The surface we are looking at belongs to an HTH cro/C1-type domain-containing protein. An antibody Fv covers a patch of short helices and a neighbouring loop rich in charged side chains.

The target: MPPEDEHRVQVHLDRLLAERGMTLSELAARVGITVVNLSVLKNDRAKAIRFSTLTAICRELDCQPGDLLSVRDH

The starting Fv: VH: EVQLVQSGAEVKKPGSSVKVSCKASGYTFSDDFVHWVRQAPGQGLEWIGEIDMDVGKVNYNQKFKDRATLTVDKSTSTAYMELSSLRSEDTAVYYCARFSNPDDDDDDPIIWGQGTLVTVSS VL: DIQMTQSPSSVSASVGDRVTITCKASQGIDIELAWYQQKPGKSPKLLIYAAQYRQSGVPSRFSDSGSGTDFTLTISSLQPEDFATYFCQQFDDKQETFGGGTKVEIK

This is the structural model for those sequences.
């Protein structure tokens, strides 16, 4: 079956930030990317994430990629 | 240089529909969202919705979801906004704006079209 | 929806003056706010986004501050080309909203 054009990845960034008492801007500064780029990710507007970015986010949030990302049924 | 070029001004009667186009110039849409925003005379900006230019997924402002239709023609890099059941209060300048998805190539993330005046009068 | 309240609605100032424009969000938006300049008959133009990042080509006299709910745009030394209307926009959630605008008039 060919892959669908639209992805079904969910991003749990808001939840992880809330659990750690960290703001989006604090995370952006620690990772070294813009708040705009993180906001795009947070608001389901991202098409891709570089593995280097994914690694940095997970390191700063003390989590695994599977904590940040999941795949929804629909 | 990337530019968004919109279709020309329209004069419409109440109850009719208008379709505004927004074409990328000097660039082909690939991972962009196009947002539609309007500005009534002497008023602020009002967000209508956004469309994913790659897959055509739309997120509407709830105020407009029953009357607005956002579409895309990926082959011509053109986004469209259609507003139906027009009333005089829909008289406004309608803008499209491109929001780039993040990547490491980092260009201007937000570019606006020149605007399209839509006048609804009896 | 997150409401953006912008003030003042207009200001008259002289070339060289310091001008301050404020936006207040109805709930916390961290620094997920953009500032735009719009001249008569033209589309909006991005100035500063995420309360800290300046768009390429924007003069250094434009600066912003704030986080959470209270935000300011400052023009440190007003120039003749700064006559325009200024808007804020929040992008914390998918239902984007704008402030009502501030018209800066140069005497």
């Amino acid at each position: 079956m060919p892959p669908e054009d639209e992805h079904r990845v969910q991003v749990h960034l808001d939840r992880l930030l809330a659990e750690r008492g960290m703001t989006l801007s604090e995370l952006a500064a620690r990772v070294g990317i813009t708040v705009v780029n993180l906001s795009v990710l947070k608001n389901d507007r991202a098409k891709a994430i570089r593995f280097s970015t994914l690694t940095a986010i997970c390191r700063e949030l003390d989590c695994q990629p599977g904590d940040l990302l999941s795949v929804r049924d629909h | 240089e990337v530019q968004l070029v919109q279709s020309g001004a329209e004069v419409k009667k109440p109850g009719s529909s208008v379709k505004v186009s927004c074409k990328a110039s000097g660039y082909t849409f690939s991972d962009d969202f196009v947002h539609w925003v309007r500005q009534a005379p002497g008023q602020g900006l009002e967000w209508i919705g956004e469309i994913d230019m790659d897959v055509g997924k739309v997120n509407y402002n709830q105020k407009f979801k029953d009357r607005a239709t956002l579409t895309v023609d990926k082959s011509t890099s053109t986004a469209y906004m259609e507003l139906s059941s027009l009333r005089s209060e829909d008289t406004a300048v309608y803008y499209c704006a491109r929001f780039s998805n993040p990547d490491d190539d980092d260009d201007d993330p937000i570019i606006w079209g020149q605007g399209t005046l839509v006048t609804v009068s009896s | 929806d997150i409401q953006m309240t912008q003030s003042p609605s207009s200001v008259s100032a002289s070339v060289g003056d310091r001008v301050t424009i404020t936006c207040k969000a109805s709930q916390g938006i961290d620094i997920e706010l953009a500032w735009y300049q719009q001249k008569p008959g033209k589309s909006p133009k991005l100035l500063i986004y995420a309360a800290q990042y300046r768009q390429s080509g924007v003069p250094s006299r434009f600066s912003d501050s704030g986080s959470g709910t209270d935000f300011t745009l400052t023009i440190s030394s007003l120039q003749p080309e700064d006559f325009a209307t200024y808007f804020c926009q929040q992008f914390d959630d998918k239902q984007e909203t704008f402030g009502g605008g501030t018209k800066v008039e140069i005497k």

Binder residues carry H: or L: for the heavy or light chain, and target residues have no prefix. Numbering runs sequentially along each chain, without an antibody scheme. Every structure and every shift in binding here is computed, and none has been checked by experiment.

At the outset, the light chain lies over the helices around Ser25, Val36 and Lys42, while H:Glu50 and H:Asp52 pair with Arg45 and Lys47 in the loop. Each variant is built on the baseline, our best design so far, and compared with it.

## Variant 1: H:D103F

H:D103F ranks higher than the start. The aspartate, in CDR-H3, has no stable partner, whereas phenylalanine settles among Ile33, Leu38, Val40, Leu41, Ile49 and their neighbours. Burying a ring in this hydrophobic pocket probably explains the gain, helped by new backbone hydrogen bonds from the loop to Asn37 and Arg50. This becomes the baseline.

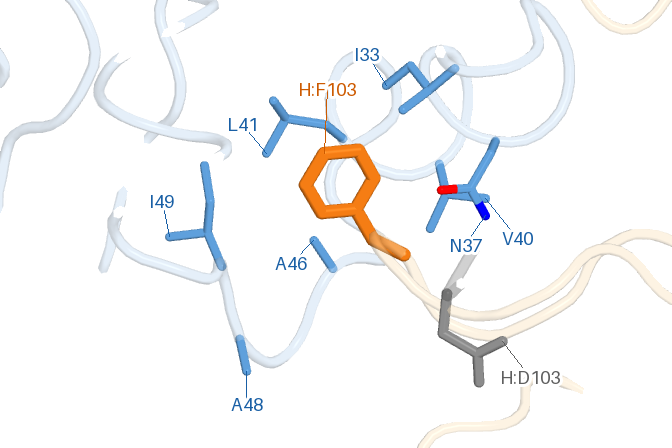
H:D103F beside Ile33, Val40, Leu41 and Ile49, with the old binder laid onto the new pose, the old side chain gray, the new one orange and target residues blue. In every panel, a dashed line is a polar contact in that particular model; the text goes by what most predictions agree on, which may be fewer bonds.

## Variant 2: H:P102S, L:D30N

Together, H:P102S and L:D30N are predicted to diminish binding sharply. In the baseline, the backbone of H:Pro102 bonds to Asn37, and L:Asp30 hydrogen-bonds to Leu24 and Ser25. The variant cannot be placed reliably, so a looser CDR-H3 and weaker bonds from CDR-L1 are only guesses. We keep neither edit.

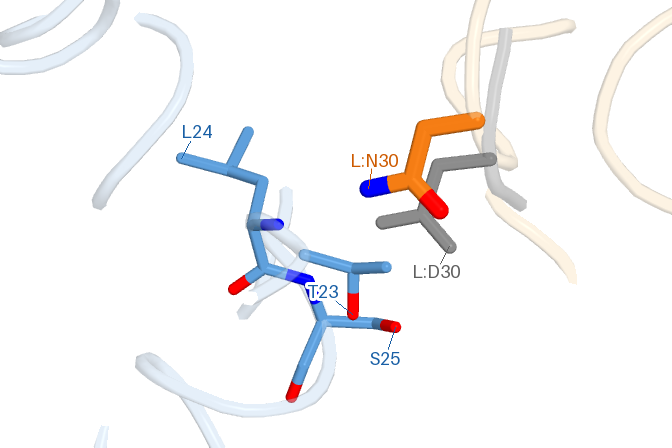
L:D30N beside Thr23, Leu24 and Ser25.

## Variant 3: L:Y49H, L:F91H

With L:Y49H and L:F91H, the ranking hardly moves. Framework residue L:His49 rests against Val36 as the tyrosine does. In CDR-L3, L:His91 gives up packing against Val36 and Ser39 but makes backbone hydrogen bonds to Ser39 and Asn43, perhaps an even trade. The baseline stays.

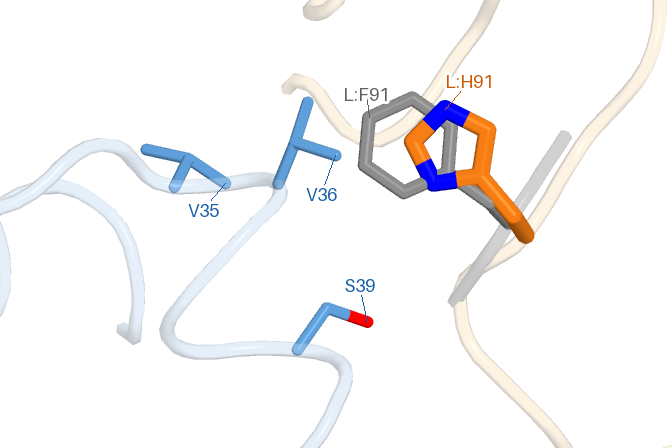
L:F91H with Val35, Val36 and Ser39.

## Variant 4: H:E50R

H:E50R brings a predicted loss. The CDR-H2 glutamate forms a salt bridge with Arg45, and arginine puts a like charge there instead. Repulsion is the likely cause, and the backbone of L:Asp92 also loses its bonds to Lys42 and Asn43. We keep the glutamate.

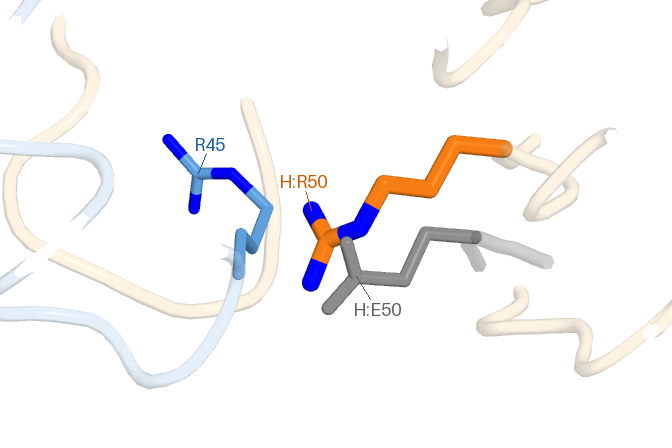
H:E50R next to Arg45.

## Variant 5: H:F33W, H:N101R

The pair H:F33W and H:N101R is predicted to boost binding. In CDR-H1, tryptophan gives up phenylalanine's contact with Lys47, still leans on Arg45, and adds a hydrogen bond to that residue's backbone, something an indole NH allows. Heavy position 101 only grazes Asn37 and Val40, before and after. Tryptophan offers the more visible explanation, but the edits are not tested apart. Both join the baseline.

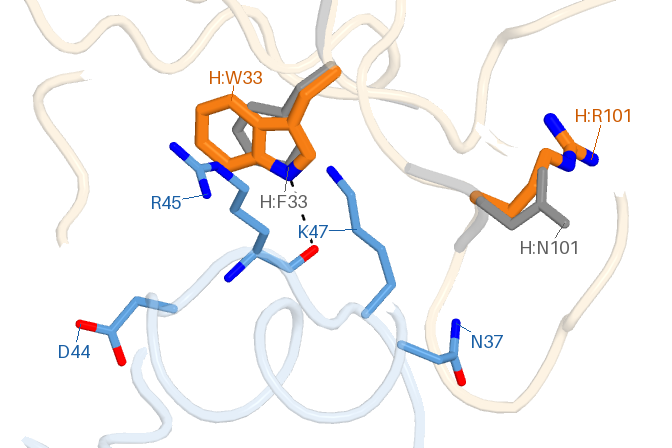
H:F33W and H:N101R with Asn37, Asp44, Arg45 and Lys47.

## Variant 6: H:V55S, H:P102E

H:V55S with H:P102E ranks about level with the baseline. H:Glu102 keeps the backbone bond to Asn37 and adds a salt bridge to Lys47, plus hydrogen bonds to the Lys47 and Ala48 backbone. H:Ser55 loses most of valine's contact with Glu6. That loss, or the cost of stripping water from a charge, may cancel the additions. Neither edit is kept.

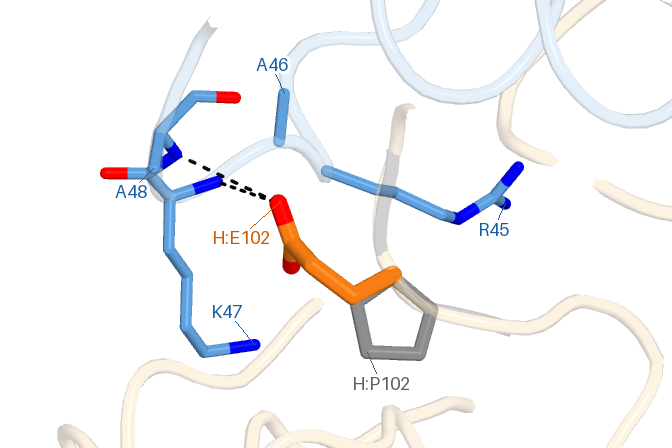
H:P102E alongside Arg45, Ala46, Lys47 and Ala48.

## Variant 7: L:D92Y, L:D93T

Predicted binding is essentially unchanged by L:D92Y and L:D93T. L:Tyr92, in CDR-L3, loses the salt bridge to Lys42 and the bond to Asn43, but retains its backbone bond to Lys42. Its neighbour only brushes Asn43 in either form. This salt bridge seems dispensable, and the baseline stands.

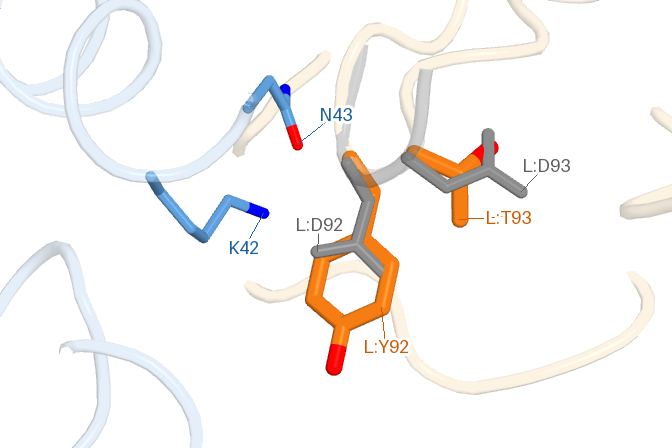
L:D92Y and L:D93T near Lys42 and Asn43.

## Variant 8: H:V55S, L:D93T

Combining H:V55S and L:D93T gives no clear predicted gain or loss. Where valine presses on Glu6, serine skims the stretch from Pro3 to Glu6, and threonine stays on the fringe near Asn43 and Arg45. Both edge positions appear to tolerate small polar residues. We carry neither forward.

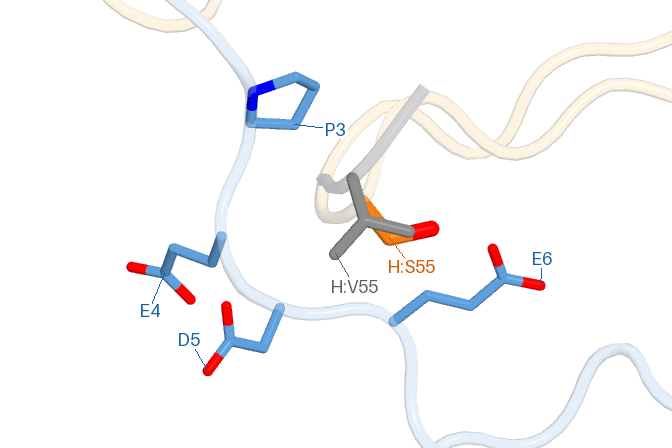
H:V55S with Pro3, Glu4, Asp5 and Glu6.

## Variant 9: H:D54R, H:V55K, L:E32W

The trio H:D54R, H:V55K and L:E32W ranks far lower. In the baseline, H:Asp54 sits near Glu4 and H:Val55 against Glu6, so positive charges might seem suitable. But L:Glu32 touches Leu24 and pairs with Lys42, and a bulky, neutral tryptophan cannot keep that salt bridge. Without a trustworthy model of the complex we cannot assign blame, and all three are dropped.

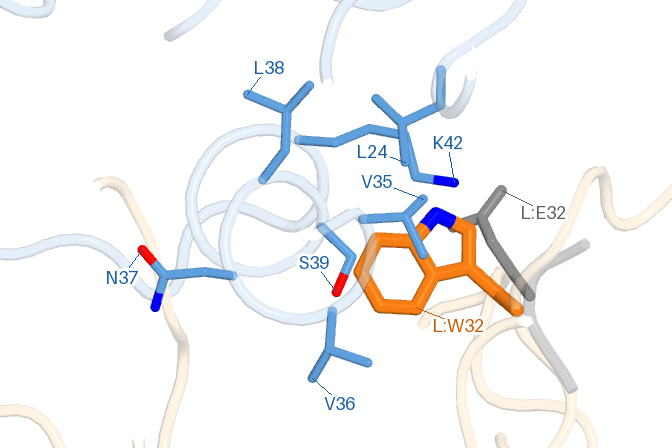
L:E32W near Leu24, Val35, Ser39 and Lys42, with the variant laid onto the earlier design's pose.

## Variant 10: H:V55H, H:F103L, L:D30M

H:V55H, H:F103L and L:D30M produce a large predicted loss. The binder's position becomes uncertain, so we reason from the old contacts. Leucine may fill the pocket less fully than phenylalanine, methionine cannot reproduce aspartate's hydrogen bonds to Leu24 and Ser25, and histidine may disturb the contact with Glu6. Any of these could contribute. The baseline is unchanged.

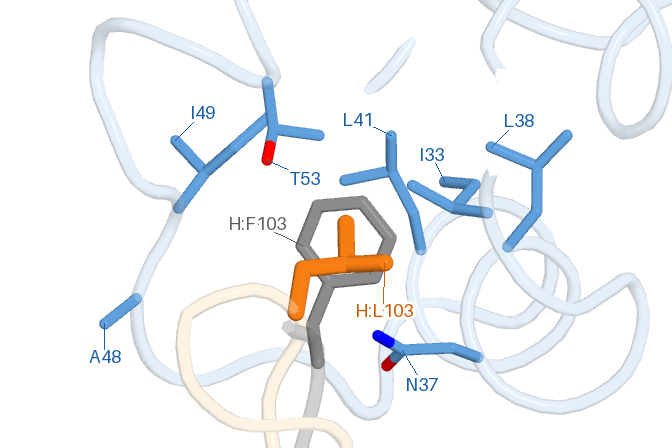
H:F103L among Ile33, Leu38, Leu41, Ile49 and Thr53.

## Variant 11: H:D104Y, L:F91L

With H:D104Y and L:F91L, the design ranks much lower. H:Asp104 holds a network of hydrogen bonds with Asn37, Arg50 and Thr53, whereas tyrosine scarcely reaches Ala48 and Arg50. L:Leu91 also loses the ring's packing against Val36 and Ser39. Variant 3 tolerates losing that packing, which casts suspicion on the heavy-chain edit without proving it. We discard both.

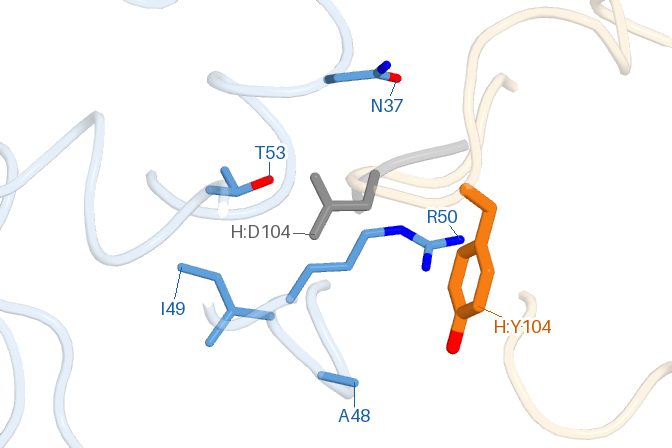
H:D104Y with Asn37, Ala48, Arg50 and Thr53.

## Variant 12: H:D32Y, L:D92Y

H:D32Y and L:D92Y yield a predicted gain. H:Tyr32 makes only glancing contact with Lys47, where aspartate has no lasting contact, and L:Tyr92 again gives up the Lys42 salt bridge. Elsewhere, H:Phe103 regains Val40, and H:Asp54 no longer sits close to the like charge of Glu4. The contacts do not clearly explain this result. Both edits enter the baseline.

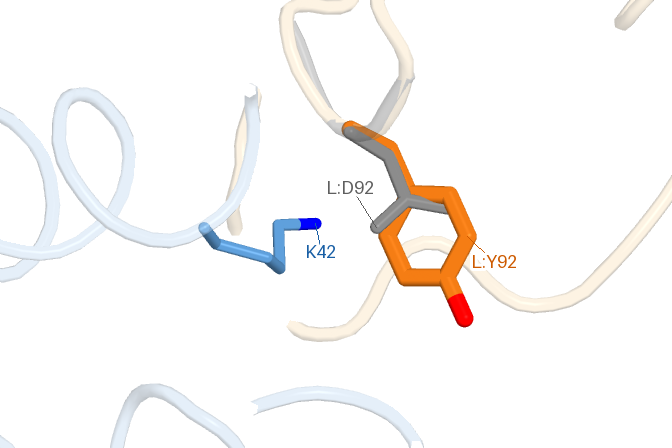
L:D92Y beside Lys42.

## Variant 13: H:M53A, H:F103D, H:D104G

H:M53A, H:F103D and H:D104G are predicted to diminish binding. Heavy position 53 has no steady partner either way. H:Asp103 loses all the pocket contacts, and H:Gly104 keeps the backbone bond to Asn37 but lets go of Arg50 and Thr53. These CDR-H3 losses are the probable cause, though we cannot separate them. We stay with the baseline.

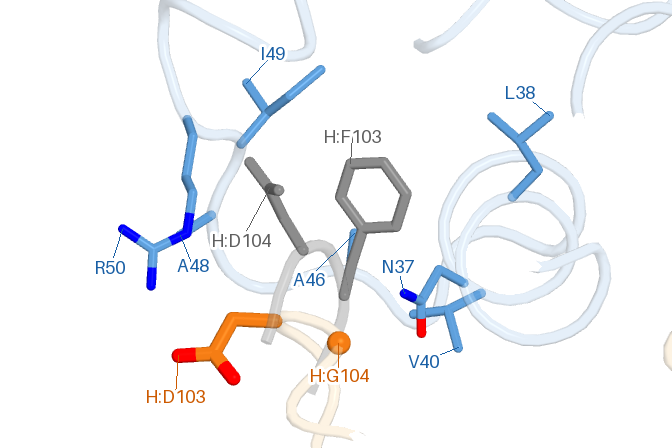
H:F103D and H:D104G with Asn37, Leu38, Val40, Ile49 and Arg50.

## Variant 14: H:R101G, L:Q95L

H:R101G plus L:Q95L ranks higher. Neither position does much directly: the first is marginal near Val40, and the second has no stable contact before or after. However, H:Asp107 now hydrogen-bonds to Thr34, and L:Asp30 recovers its bond to Leu24. Glycine may let CDR-H3 settle more closely, though its effect is not isolated. Both edits go forward.

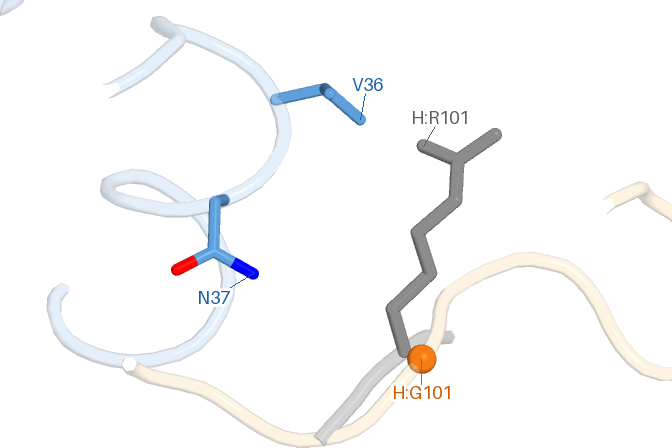
H:R101G near Val36 and Asn37.

## Variant 15: H:D105G, L:Q52N, L:E96I

Together, H:D105G, L:Q52N and L:E96I are predicted to boost binding. H:Gly105 preserves the backbone bond to Asn37, L:Asn52 loses contact with Val35, and L:Ile96 forfeits a salt bridge to Arg45. Nearby, L:Tyr53 gains packing against Val36. With mostly losses on view, the contacts leave the gain largely unexplained. All three edits are kept.

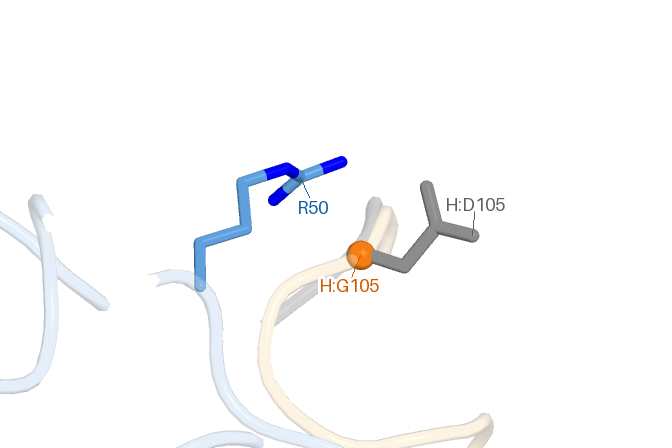
H:D105G with Arg50.

## The resulting design

Variant 15 is the best design overall and ranks far higher than the start. It carries H:D32Y, H:F33W, H:N101G, H:D103F, H:D105G, L:Q52N, L:D92Y, L:Q95L and L:E96I.

Its sequence: VH: EVQLVQSGAEVKKPGSSVKVSCKASGYTFSDYWVHWVRQAPGQGLEWIGEIDMDVGKVNYNQKFKDRATLTVDKSTSTAYMELSSLRSEDTAVYYCARFSGPFDGDDDPIIWGQGTLVTVSS VL: DIQMTQSPSSVSASVGDRVTITCKASQGIDIELAWYQQKPGKSPKLLIYAANYRQSGVPSRFSDSGSGTDFTLTISSLQPEDFATYFCQQFYDKLITFGGGTKVEIK

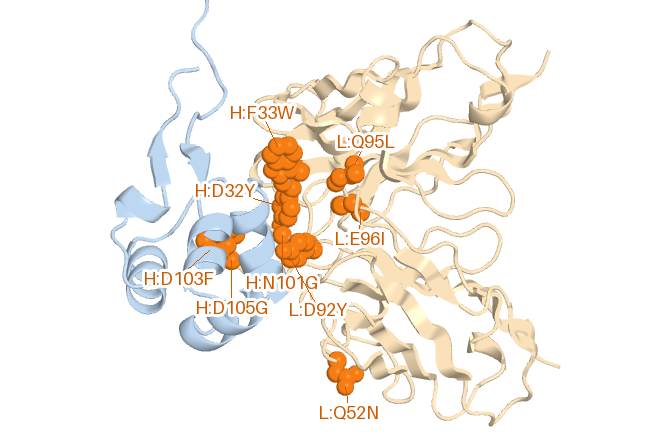
The whole final complex, with the target pale blue, the binder pale orange and side chains that differ from the start as orange spheres.

So what does this target want? The predictions most clearly favor a large hydrophobic ring, H:Phe103, in the pocket lined by Ile33, Leu38, Leu41 and Ile49. Beside it they favor a small acid, H:Asp104, for Arg50 and Thr53, with the loop's backbone bonding to Asn37. Glycines fit at heavy positions 101 and 105, though each arrives with other edits.

Around that centre, the favored designs meet positive charges with acids: H:Glu50 at Arg45, H:Asp52 at Lys47 and L:Glu32 at Lys42. Only the first is tested alone. They also keep L:Asp30 bonding to Ser25, and lay the aromatic H:Trp33 and L:Phe91 against Arg45 and Val36, respectively.

The predictions argue against aspartate at the pocket and a positive charge facing Arg45, and, less directly, against replacing H:Asp104, L:Asp30 or L:Glu32. Yet the salt bridges from light positions 92 and 96 appear expendable, so the predictions favor a filled pocket and well-placed acids over pairing every available charge.